# Mutating an antibody Fv against Sgf29

The target is the C-terminal domain of Schizosaccharomyces pombe Sgf29, a SAGA complex subunit: NTVTFTPGMSVAFKLPYTRHNEGGDWIQCIIIKVTGEGAKQRFEVQDPEPDDDGNAGQIYKTTANHLIQIPAKGTPLPPISPKTNVLARYPETTTFYRAEVIRTLPDGSCKLRFEGEEEVGKETVVERHLVLEYNG

The starting Fv is: VH: QVQLVQSGAEVKKPGSSVKVSCKASGYTFTGYSISWVRQAPGQGLEWMGRINPFNGNTNYAQKFQGRVTITADKSTSTAYMELSSLRSEDTAVYYCARGLRRYLHFYVLAYWGQGTTVTVSS VL: QSVLTQPPSASGTPGQRVTISCSGSSSNIGFFGVNWYQQLPGTAPKLLIYDNNKRRRGVPDRFSGSKSGTSASLAISGLQSEDEADYYCAALDDIDYTVVFGGGIKLTVL

This is the structural model for those sequences.
């Protein structure tokens, strides 16, 4: 099912790599411009957070296959089954990493195990809207 | 304040390897990429590669593919660059540098280490 | 040979405006932003300008940057003797997502 991307929408943006850099970084951005139609659509995205000097980030041009919508906080979302592989925003960052869902908590948040976590077996709680399902 | 402190000068023989360290402080280490840049005597700047310390993802310049390994130790907030099969033309000052912005601006090198001189001679 | 091309040297007198050029291609300057670094002898490079025209914190406003197509310029107005240094442009290459530098330009202040 295709998502209609529009200006102002929050997305996880994957930097495109042309080499053996397997993990690509998924960074939270906002869509600022959409051009073209259908499969020919192109997008301009920007990290909305100021840099260390207080300036806005660079604008990147990309395509839909490098974007996953980040739902607005409060959006009603179905729970995700245990053992599902997801992308989730690591706490206190704007980066989405691969993780496995352990279970959904009563408030709807997800208890996850992040891939690459230094502390073995660490479980992390992430709000549901920051847990993205993807075909990876 | 952001600070990058590098290991001391090294003298190496051809065919050996060198591993330079870069200790970071004053910020959340896993939130920013670290790049390595070298400069041979009298020459320009040459980017070698970078690492995302959170997940270990690396990207290397083609020239160094197969000879360079960049790693990060989250527990010590330290990045490392190892260059193998050293030749005399690898004599250079090696710098680590941190990007200005989390993640997307890894290539805008706003904070630099003091440099580590590596001399390769037989 | 450097992916980004800079003239090897430039000169000016105090008070003058000097423009330093950098040429690239559609896969680097033409697609992404250009960054500029100043390097004094025996020191690490210092970021001056990033994303074409944004000044790094602490850099005087007499330094400015611009980009047109696949070319970029660093302008220094009110030239001062301490501006004598090597200047490098840099960009991200969108083919392999590596950083490429110009060959550097030695600016002499007379």
């Amino acid at each position: 099912n295709t998502v209609t991307f529009t200006p102002g929408m929050s997305v996880a943006f994957k930097l495109p790599y042309t080499r053996h850099n397997e993990g690509g970084d998924w960074i939270q951005c906002i869509i600022i411009k959409v051009t073209g139609e259908g499969a020919k659509q192109r997008f301009e995205v920007q990290d909305p957070e100021p840099d260390d000097d207080g300036n806005a980030g660079q604008i990147y041009k990309t395509t839909a296959n490098h974007l996953i919508q980040i739902p607005a906080k409060g959006t009603p979302l179905p729970p995700i089954s245990p053992k599902t592989n997801v992308l989730a925003r690591y706490p206190e960052t704007t980066t989405f990493y691969r993780a496995e869902v352990i279970r959904t908590l009563p408030d709807g948040s997800c208890k996850l195990r992040f891939e690459g976590e230094e502390e073995v077996g660490k479980e992390t709680v992430v709000e549901r809207h920051l847990v993205l399902e993807y075909n990876g | 304040q952001v600070q990058l402190v590098q290991s001391g000068a090294e003298v190496k023989k051809p065919g050996s390897s060198v591993k330079v360290s870069c200790k970071a402080s004053g910020y959340t280490f896993t939130g920013y990429s670290i790049s390595w840049v070298r400069q041979a005597p009298g020459q320009g700047l040459e980017w070698m590669g970078r690492i995302n310390p959170f997940n270990g993802n690396t990207n290397y310049a083609q020239k160094f593919q197969g000879r360079v390994t960049i790693t990060a130790d989250k527990s010590t907030s330290t990045a490392y660059m190892e260059l193998s099969s050293l030749r005399s033309e690898d004599t250079a000052v090696y710098y680590c540098a941190r990007g200005l912005r989390r993640y997307l601006h890894f290539y805008v090198l706003a904070y630099w280490g003091q440099g580590t001189t590596v001399t390769v001679s037989s | 040979q450097s992916v980004l091309t800079q003239p090897p040297s430039a000169s000016g007198t105090p008070g003058q405006r000097v423009t330093i050029s950098c040429s690239g291609s559609s896969s680097n300057i033409g697609f992404f932003g250009v960054n500029w670094y100043q390097q004094l002898p025996g020191t690490a490079p210092k970021l001056l300008i990033y994303d074409n025209n944004k000044r790094r914190r602490g850099v005087p406003d007499r330094f400015s940057g611009s980009k047109s197509g696949t070319s970029a310029s660093l302008a220094i107005s009110g030239l001062q003797s301490e501006d004598e240094a090597d200047y490098y442009c840099a960009a991200l290459d969108d083919i392999d997502y590596t950083v490429v530098f110009g060959g550097g330009i030695k600016l002499t202040v007379l």

The site combines an acidic target loop, D51 to D53, with a largely nonpolar surface around L15, I27 and Y60 and an aromatic pair, Y90 and Y97. CDR-H3 spans the first two regions, flanked by the light-chain loops, while CDR-H2 meets the aromatic pair. Numbering is sequential along each chain. All structures and binding effects here, however reasonable they look, are computed rather than measured.

1. Heavy-chain F54L with Y107H leaves predicted binding unchanged. Leucine still rests against target Y90 and Y97, so an aromatic ring seems unnecessary there. Histidine loses the tyrosine's hydrogen bonds to target Q58 and Y60. The starting Fv remains the parent sequence.

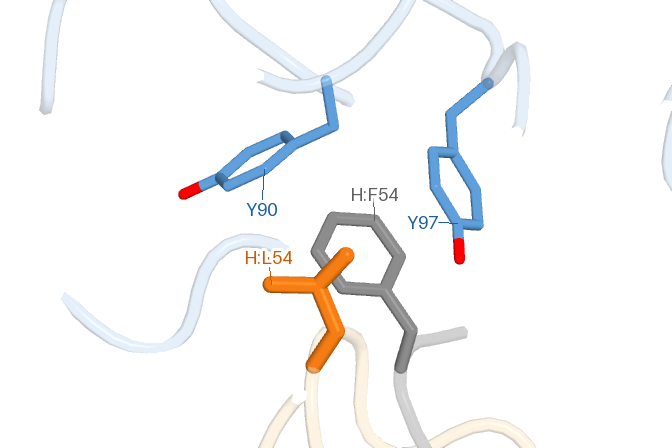
Heavy-chain F54L beside target Y90 and Y97, with the old side chain gray, the new one orange and target residues blue. Each close-up shows one of several predicted models, with close polar atoms joined by dashes; a bond that most other predictions lack is treated as absent in the text.

2. Heavy-chain N52K with R101F scores far below the parent sequence. The asparagine hydrogen-bonds to target D25, while the arginine pairs with D47 and bonds to the target backbone at E49, N55 and A56. Phenylalanine cannot make those polar contacts, but the candidate has no reliable modelled orientation, and either mutation could be responsible.

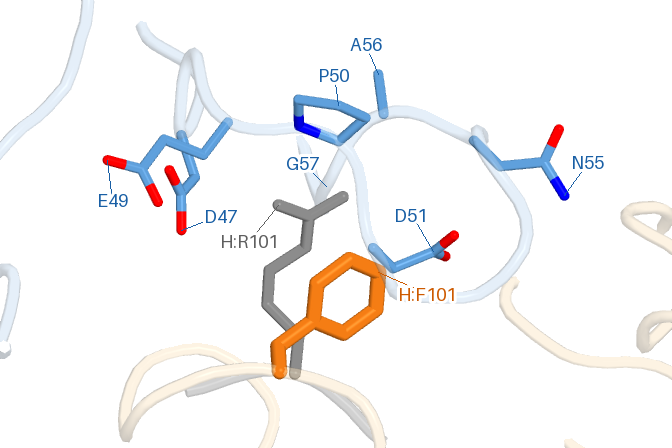
Heavy-chain R101F among target D47, E49, D51, N55 and A56.

3. With heavy-chain Y111L and light-chain D96E, the candidate scores level with the parent sequence, which is kept. The tyrosine's hydrogen bond to target D52 disappears, but heavy-chain Y32 forms one, possibly compensating. The longer glutamate reaches target T18 without evident benefit.

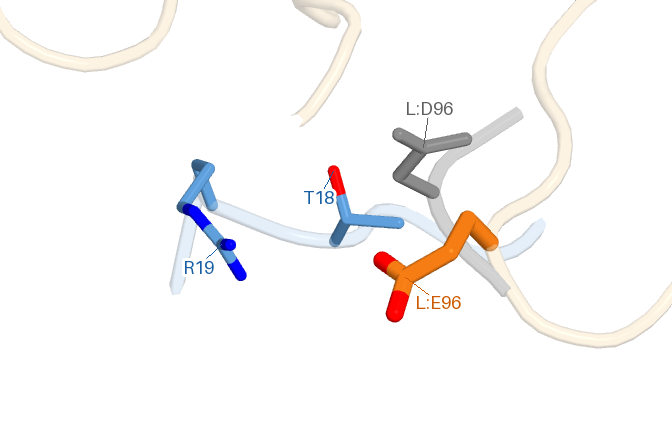
Light-chain D96E near target T18 and R19.

4. Heavy-chain T30I with light-chain Y97M is probably inferior by the score. Isoleucine gains contact with target Y90, while methionine lies against Y17 and T18, where the tyrosine covers P16 and Y17. Heavy-chain R101 also loses its salt bridge to target D47. Losing the ring against the proline may matter, though that effect is not isolated.

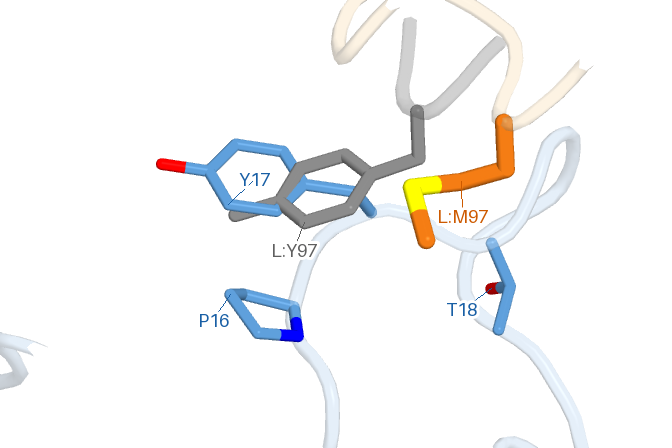
Light-chain Y97M beside target P16, Y17 and T18.

5. Heavy-chain F54Y with F106Y is predicted to destabilize the complex severely. In the parent sequence, the first ring sits against target Y90 and Y97, and the second has no persistent target contact. Burying an unpaired hydroxyl could be costly at either position, but the modelled complex is too uncertain to show a cause.

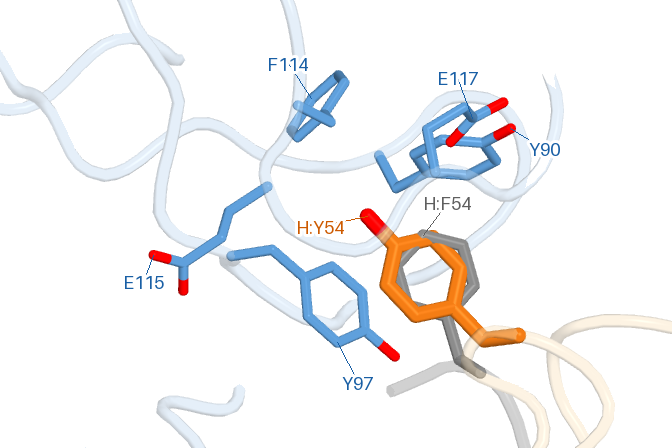
Heavy-chain F54Y with target Y90, Y97 and F114.

6. Combining heavy-chain R101N with light-chain R57S and I95Q probably reduces predicted binding. Asparagine keeps a hydrogen bond to target D47 but gives up the salt bridge and backbone bonds. Serine stays against target D53 without a charge to pair with it, and the glutamine, like the isoleucine, makes no lasting contact. Removing two positive charges beside an acidic surface is a plausible cost.

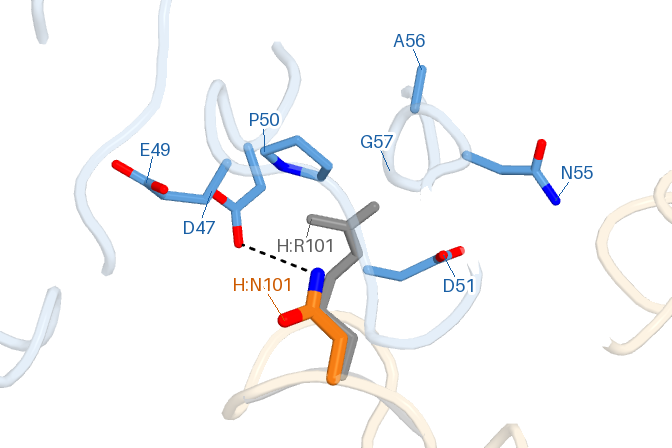
Heavy-chain R101N near target D47, E49 and D51.

7. Heavy-chain F54L with L100I makes little difference to the score, and neither is retained. Leucine again preserves contact with the target's aromatic pair. Isoleucine extends packing from target D51 to D53 and adds a backbone hydrogen bond with D52, while heavy-chain K74 and Y107 each lose a hydrogen bond.

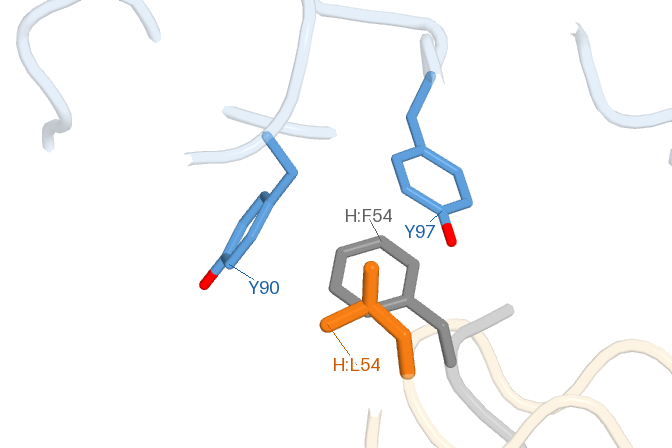
Heavy-chain F54L against target Y90 and Y97.

8. After heavy-chain H105L and light-chain Y50R, predicted binding is essentially unchanged and the parent sequence stands. Leucine keeps contact with target Q58 but loses G57. Arginine exchanges the tyrosine's hydrogen bonds to target D51 and N55 for a D51 salt bridge and a bond to the A56 backbone, apparently an even trade.

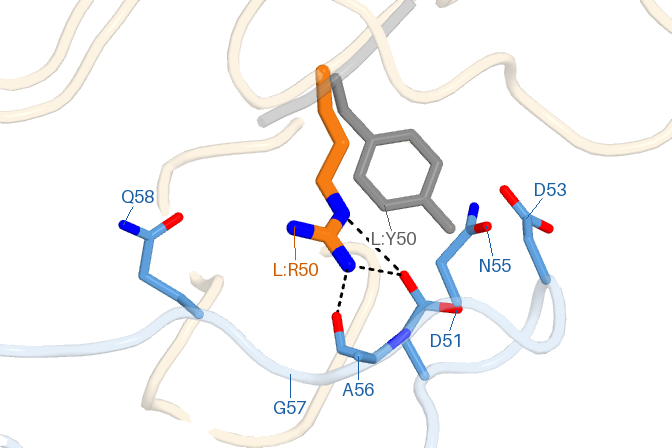
Light-chain Y50R among target D51, N55 and A56.

9. With heavy-chain L100I and V108T plus light-chain F31Y, the modelled interface improves, and this candidate becomes the parent sequence. Isoleucine again adds contact with target D53 and a backbone bond with D52. The threonine has no consistent target partner, and the tyrosine only grazes target K61, like the residues they replace. Isoleucine makes the visible difference, but candidate 7 carries it without a gain, so contacts alone do not explain this result.

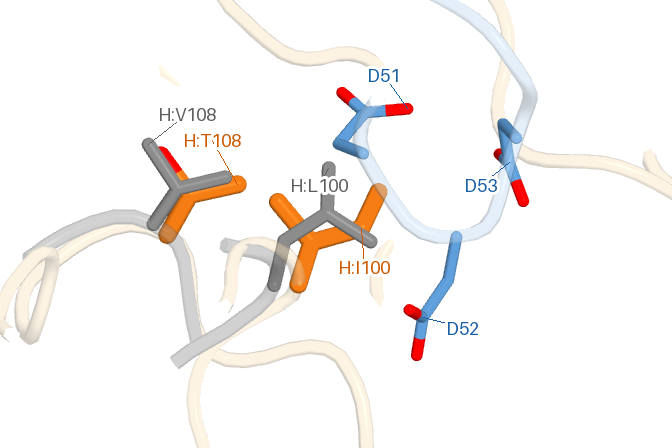
Heavy-chain L100I and V108T with target D51, D52 and D53.

10. Light-chain Y31Q with Y50S scores below the new parent sequence. Glutamine remains at the fringe, near target Q58 and K61. Serine appears too short to keep the tyrosine's hydrogen bonds to target D51 and N55. Since arginine is tolerated here, the position seems to need reach and a hydrogen-bond donor.

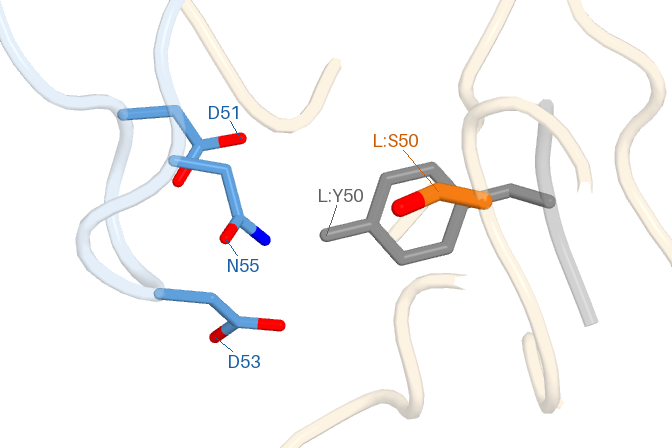
Light-chain Y50S near target D51, D53 and N55.

11. Heavy-chain R50Y with Y107P is neither superior nor inferior by the score and is not carried forward. The arginine's packing against target Y17 is lost, as is the old tyrosine's bond to Q58. New CDR-H2 contacts with target T18, H20 and N21 may offset these losses.

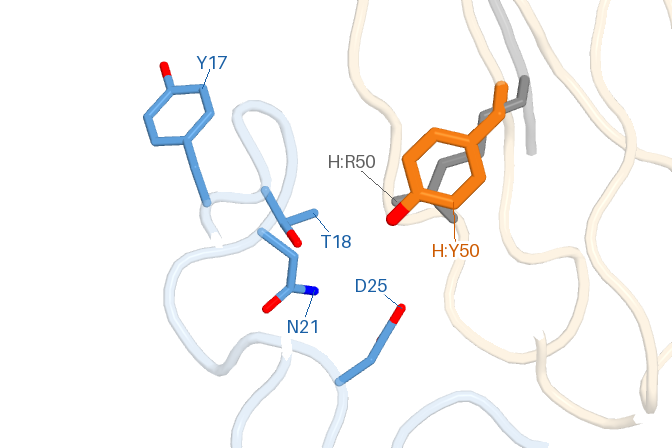
Heavy-chain R50Y beside target Y17, T18 and D25.

12. Heavy-chain R101G with light-chain Y97F is predicted to stabilize the complex, and both enter the parent sequence. Glycine abandons the arginine's salt bridge to target D47 and its backbone bonds. Phenylalanine, however, spreads from target P16 to L15 and Y60, while heavy-chain Y103 gains target I27 and heavy-chain L104 gains F13. Glycine may let CDR-H3 settle onto the nonpolar surface, though the two mutations' contributions cannot be separated.

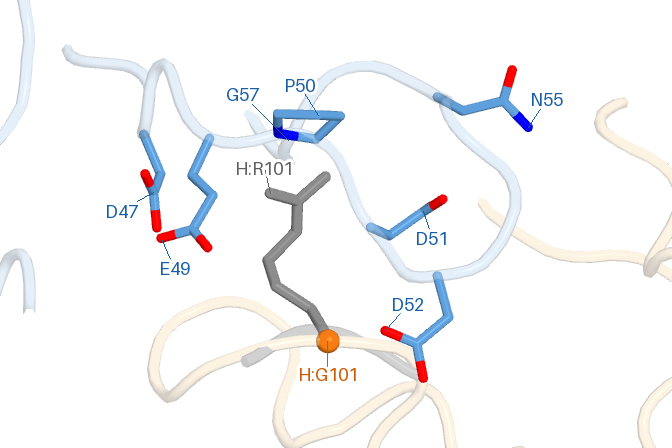
Heavy-chain R101G with target D47, E49, D51 and D52.

13. With heavy-chain I100N and Y103R, the modelled interface deteriorates. Asparagine keeps the backbone bond with target D52 and hydrogen-bonds to D53, but loses the isoleucine's packing. Arginine retains contact with target I27 and adds salt bridges to D47 and E49. These polar gains may not repay the cost of shedding water and losing nonpolar contact.

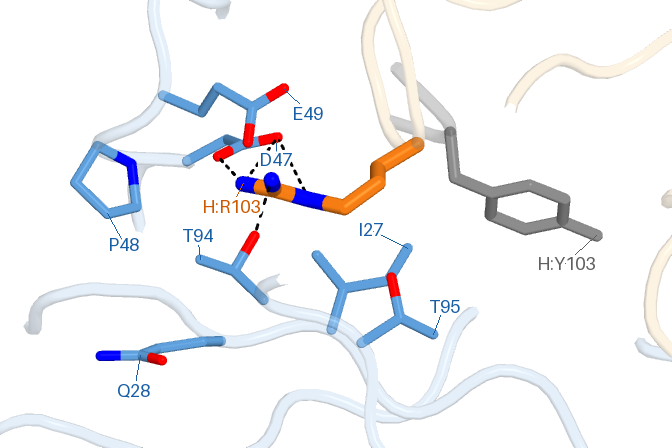
Heavy-chain Y103R among target I27, D47, E49 and T94.

14. Heavy-chain Y103L with light-chain F32L scores above the parent sequence and replaces it. The heavy-chain leucine touches target D25 and T95 as well as I27, and the light-chain leucine keeps the contact with target Y60. Nearby, light-chain Y31 gains a backbone hydrogen bond to target K61. Smaller hydrophobic side chains may allow a closer fit.

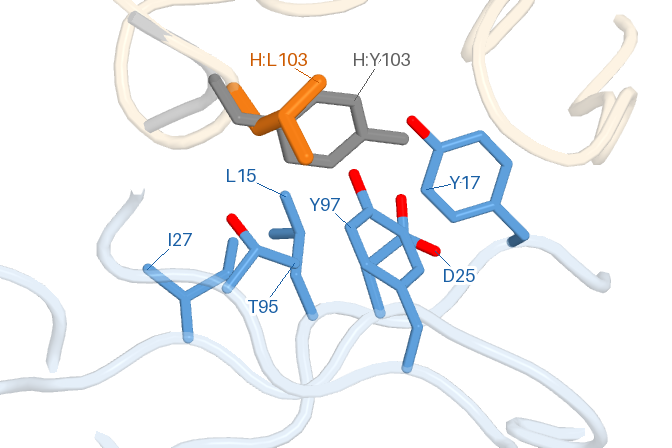
Heavy-chain Y103L beside target D25, I27 and T95.

15. Heavy-chain H105R with light-chain F97Y leaves predicted binding about the same, so neither is adopted. Arginine gives up the histidine's contacts with target G57 and Q58 and pairs with D47, another salt bridge without net gain. Tyrosine keeps target L15 and P16 but exchanges Y60 for Y17 and T18.

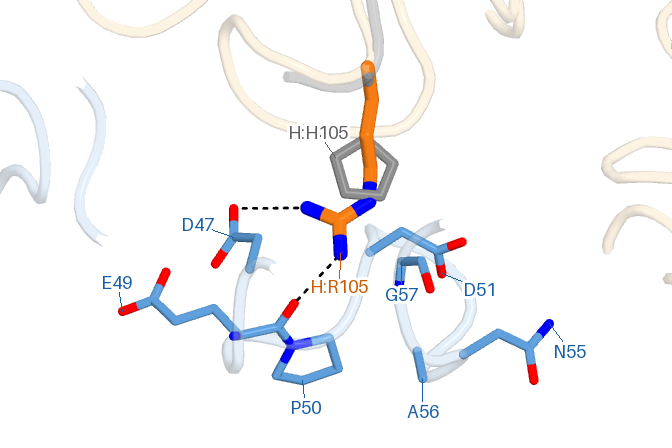
Heavy-chain H105R near target D47, E49, D51 and G57.

16. Heavy-chain N57K with light-chain Y31W scores on a par with the parent sequence, which stays. Lysine remains against target Y17 but loses the bond to D25, which gains a salt bridge from heavy-chain R50. Tryptophan keeps the contacts with target K61 and adds Y60, to no clear advantage.

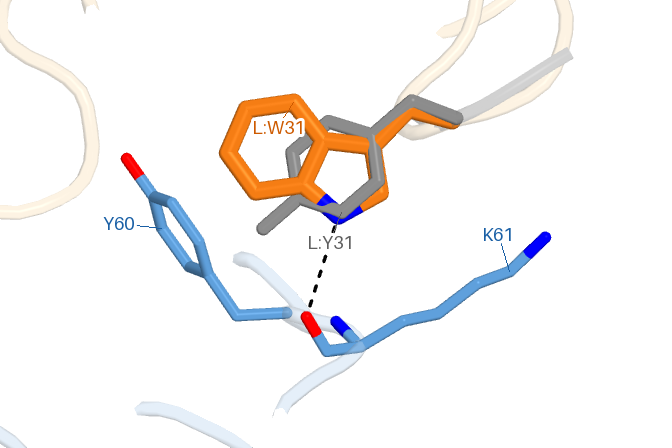
Light-chain Y31W beside target Y60 and K61.

Candidate 14 is the best overall and scores far above the starting Fv. It carries heavy-chain L100I, R101G, Y103L and V108T, with light-chain F31Y, F32L and Y97F.

Its sequence is: VH: QVQLVQSGAEVKKPGSSVKVSCKASGYTFTGYSISWVRQAPGQGLEWMGRINPFNGNTNYAQKFQGRVTITADKSTSTAYMELSSLRSEDTAVYYCARGIGRLLHFYTLAYWGQGTTVTVSS VL: QSVLTQPPSASGTPGQRVTISCSGSSSNIGYLGVNWYQQLPGTAPKLLIYDNNKRRRGVPDRFSGSKSGTSASLAISGLQSEDEADYYCAALDDIDFTVVFGGGIKLTVL

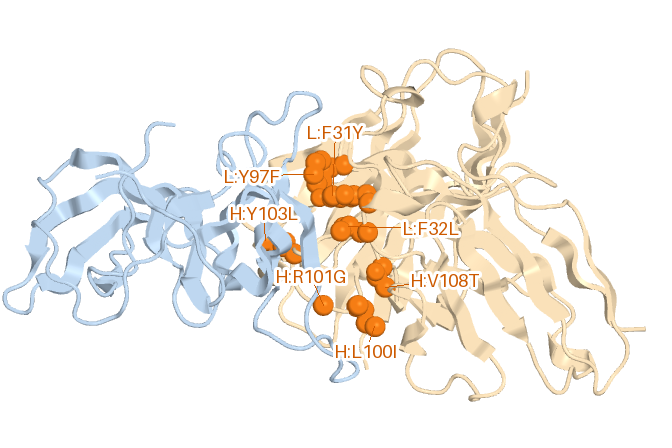
The final complex, with the target pale blue, the binder pale orange and side chains that differ from the start as orange spheres.

The predictions favor a compact hydrophobic center over target L15, I27 and Y60, built from heavy-chain L103 and L104, light-chain L32 and an aromatic ring at light-chain 97. Glycine at heavy-chain 101 is compatible with that fit. At the acidic loop they favor heavy-chain I100 for packing and a long hydrogen-bond donor at light-chain 50, with heavy-chain R98 and light-chain R56 and R57 supplying salt bridges. Phenylalanine or leucine at heavy-chain 54 covers the target's aromatic pair.

Because the mutations come in groups, the warnings are tentative. The predictions disfavor polar replacements at heavy-chain 100 and 103 together, added hydroxyls at heavy-chain 54 and 106 together, heavy-chain N52K with R101F, and candidates with serine at light-chain 50 or, less surely, 57. Extra salt bridges bring no predicted gain in these candidates, whereas each improvement comes with broader packing.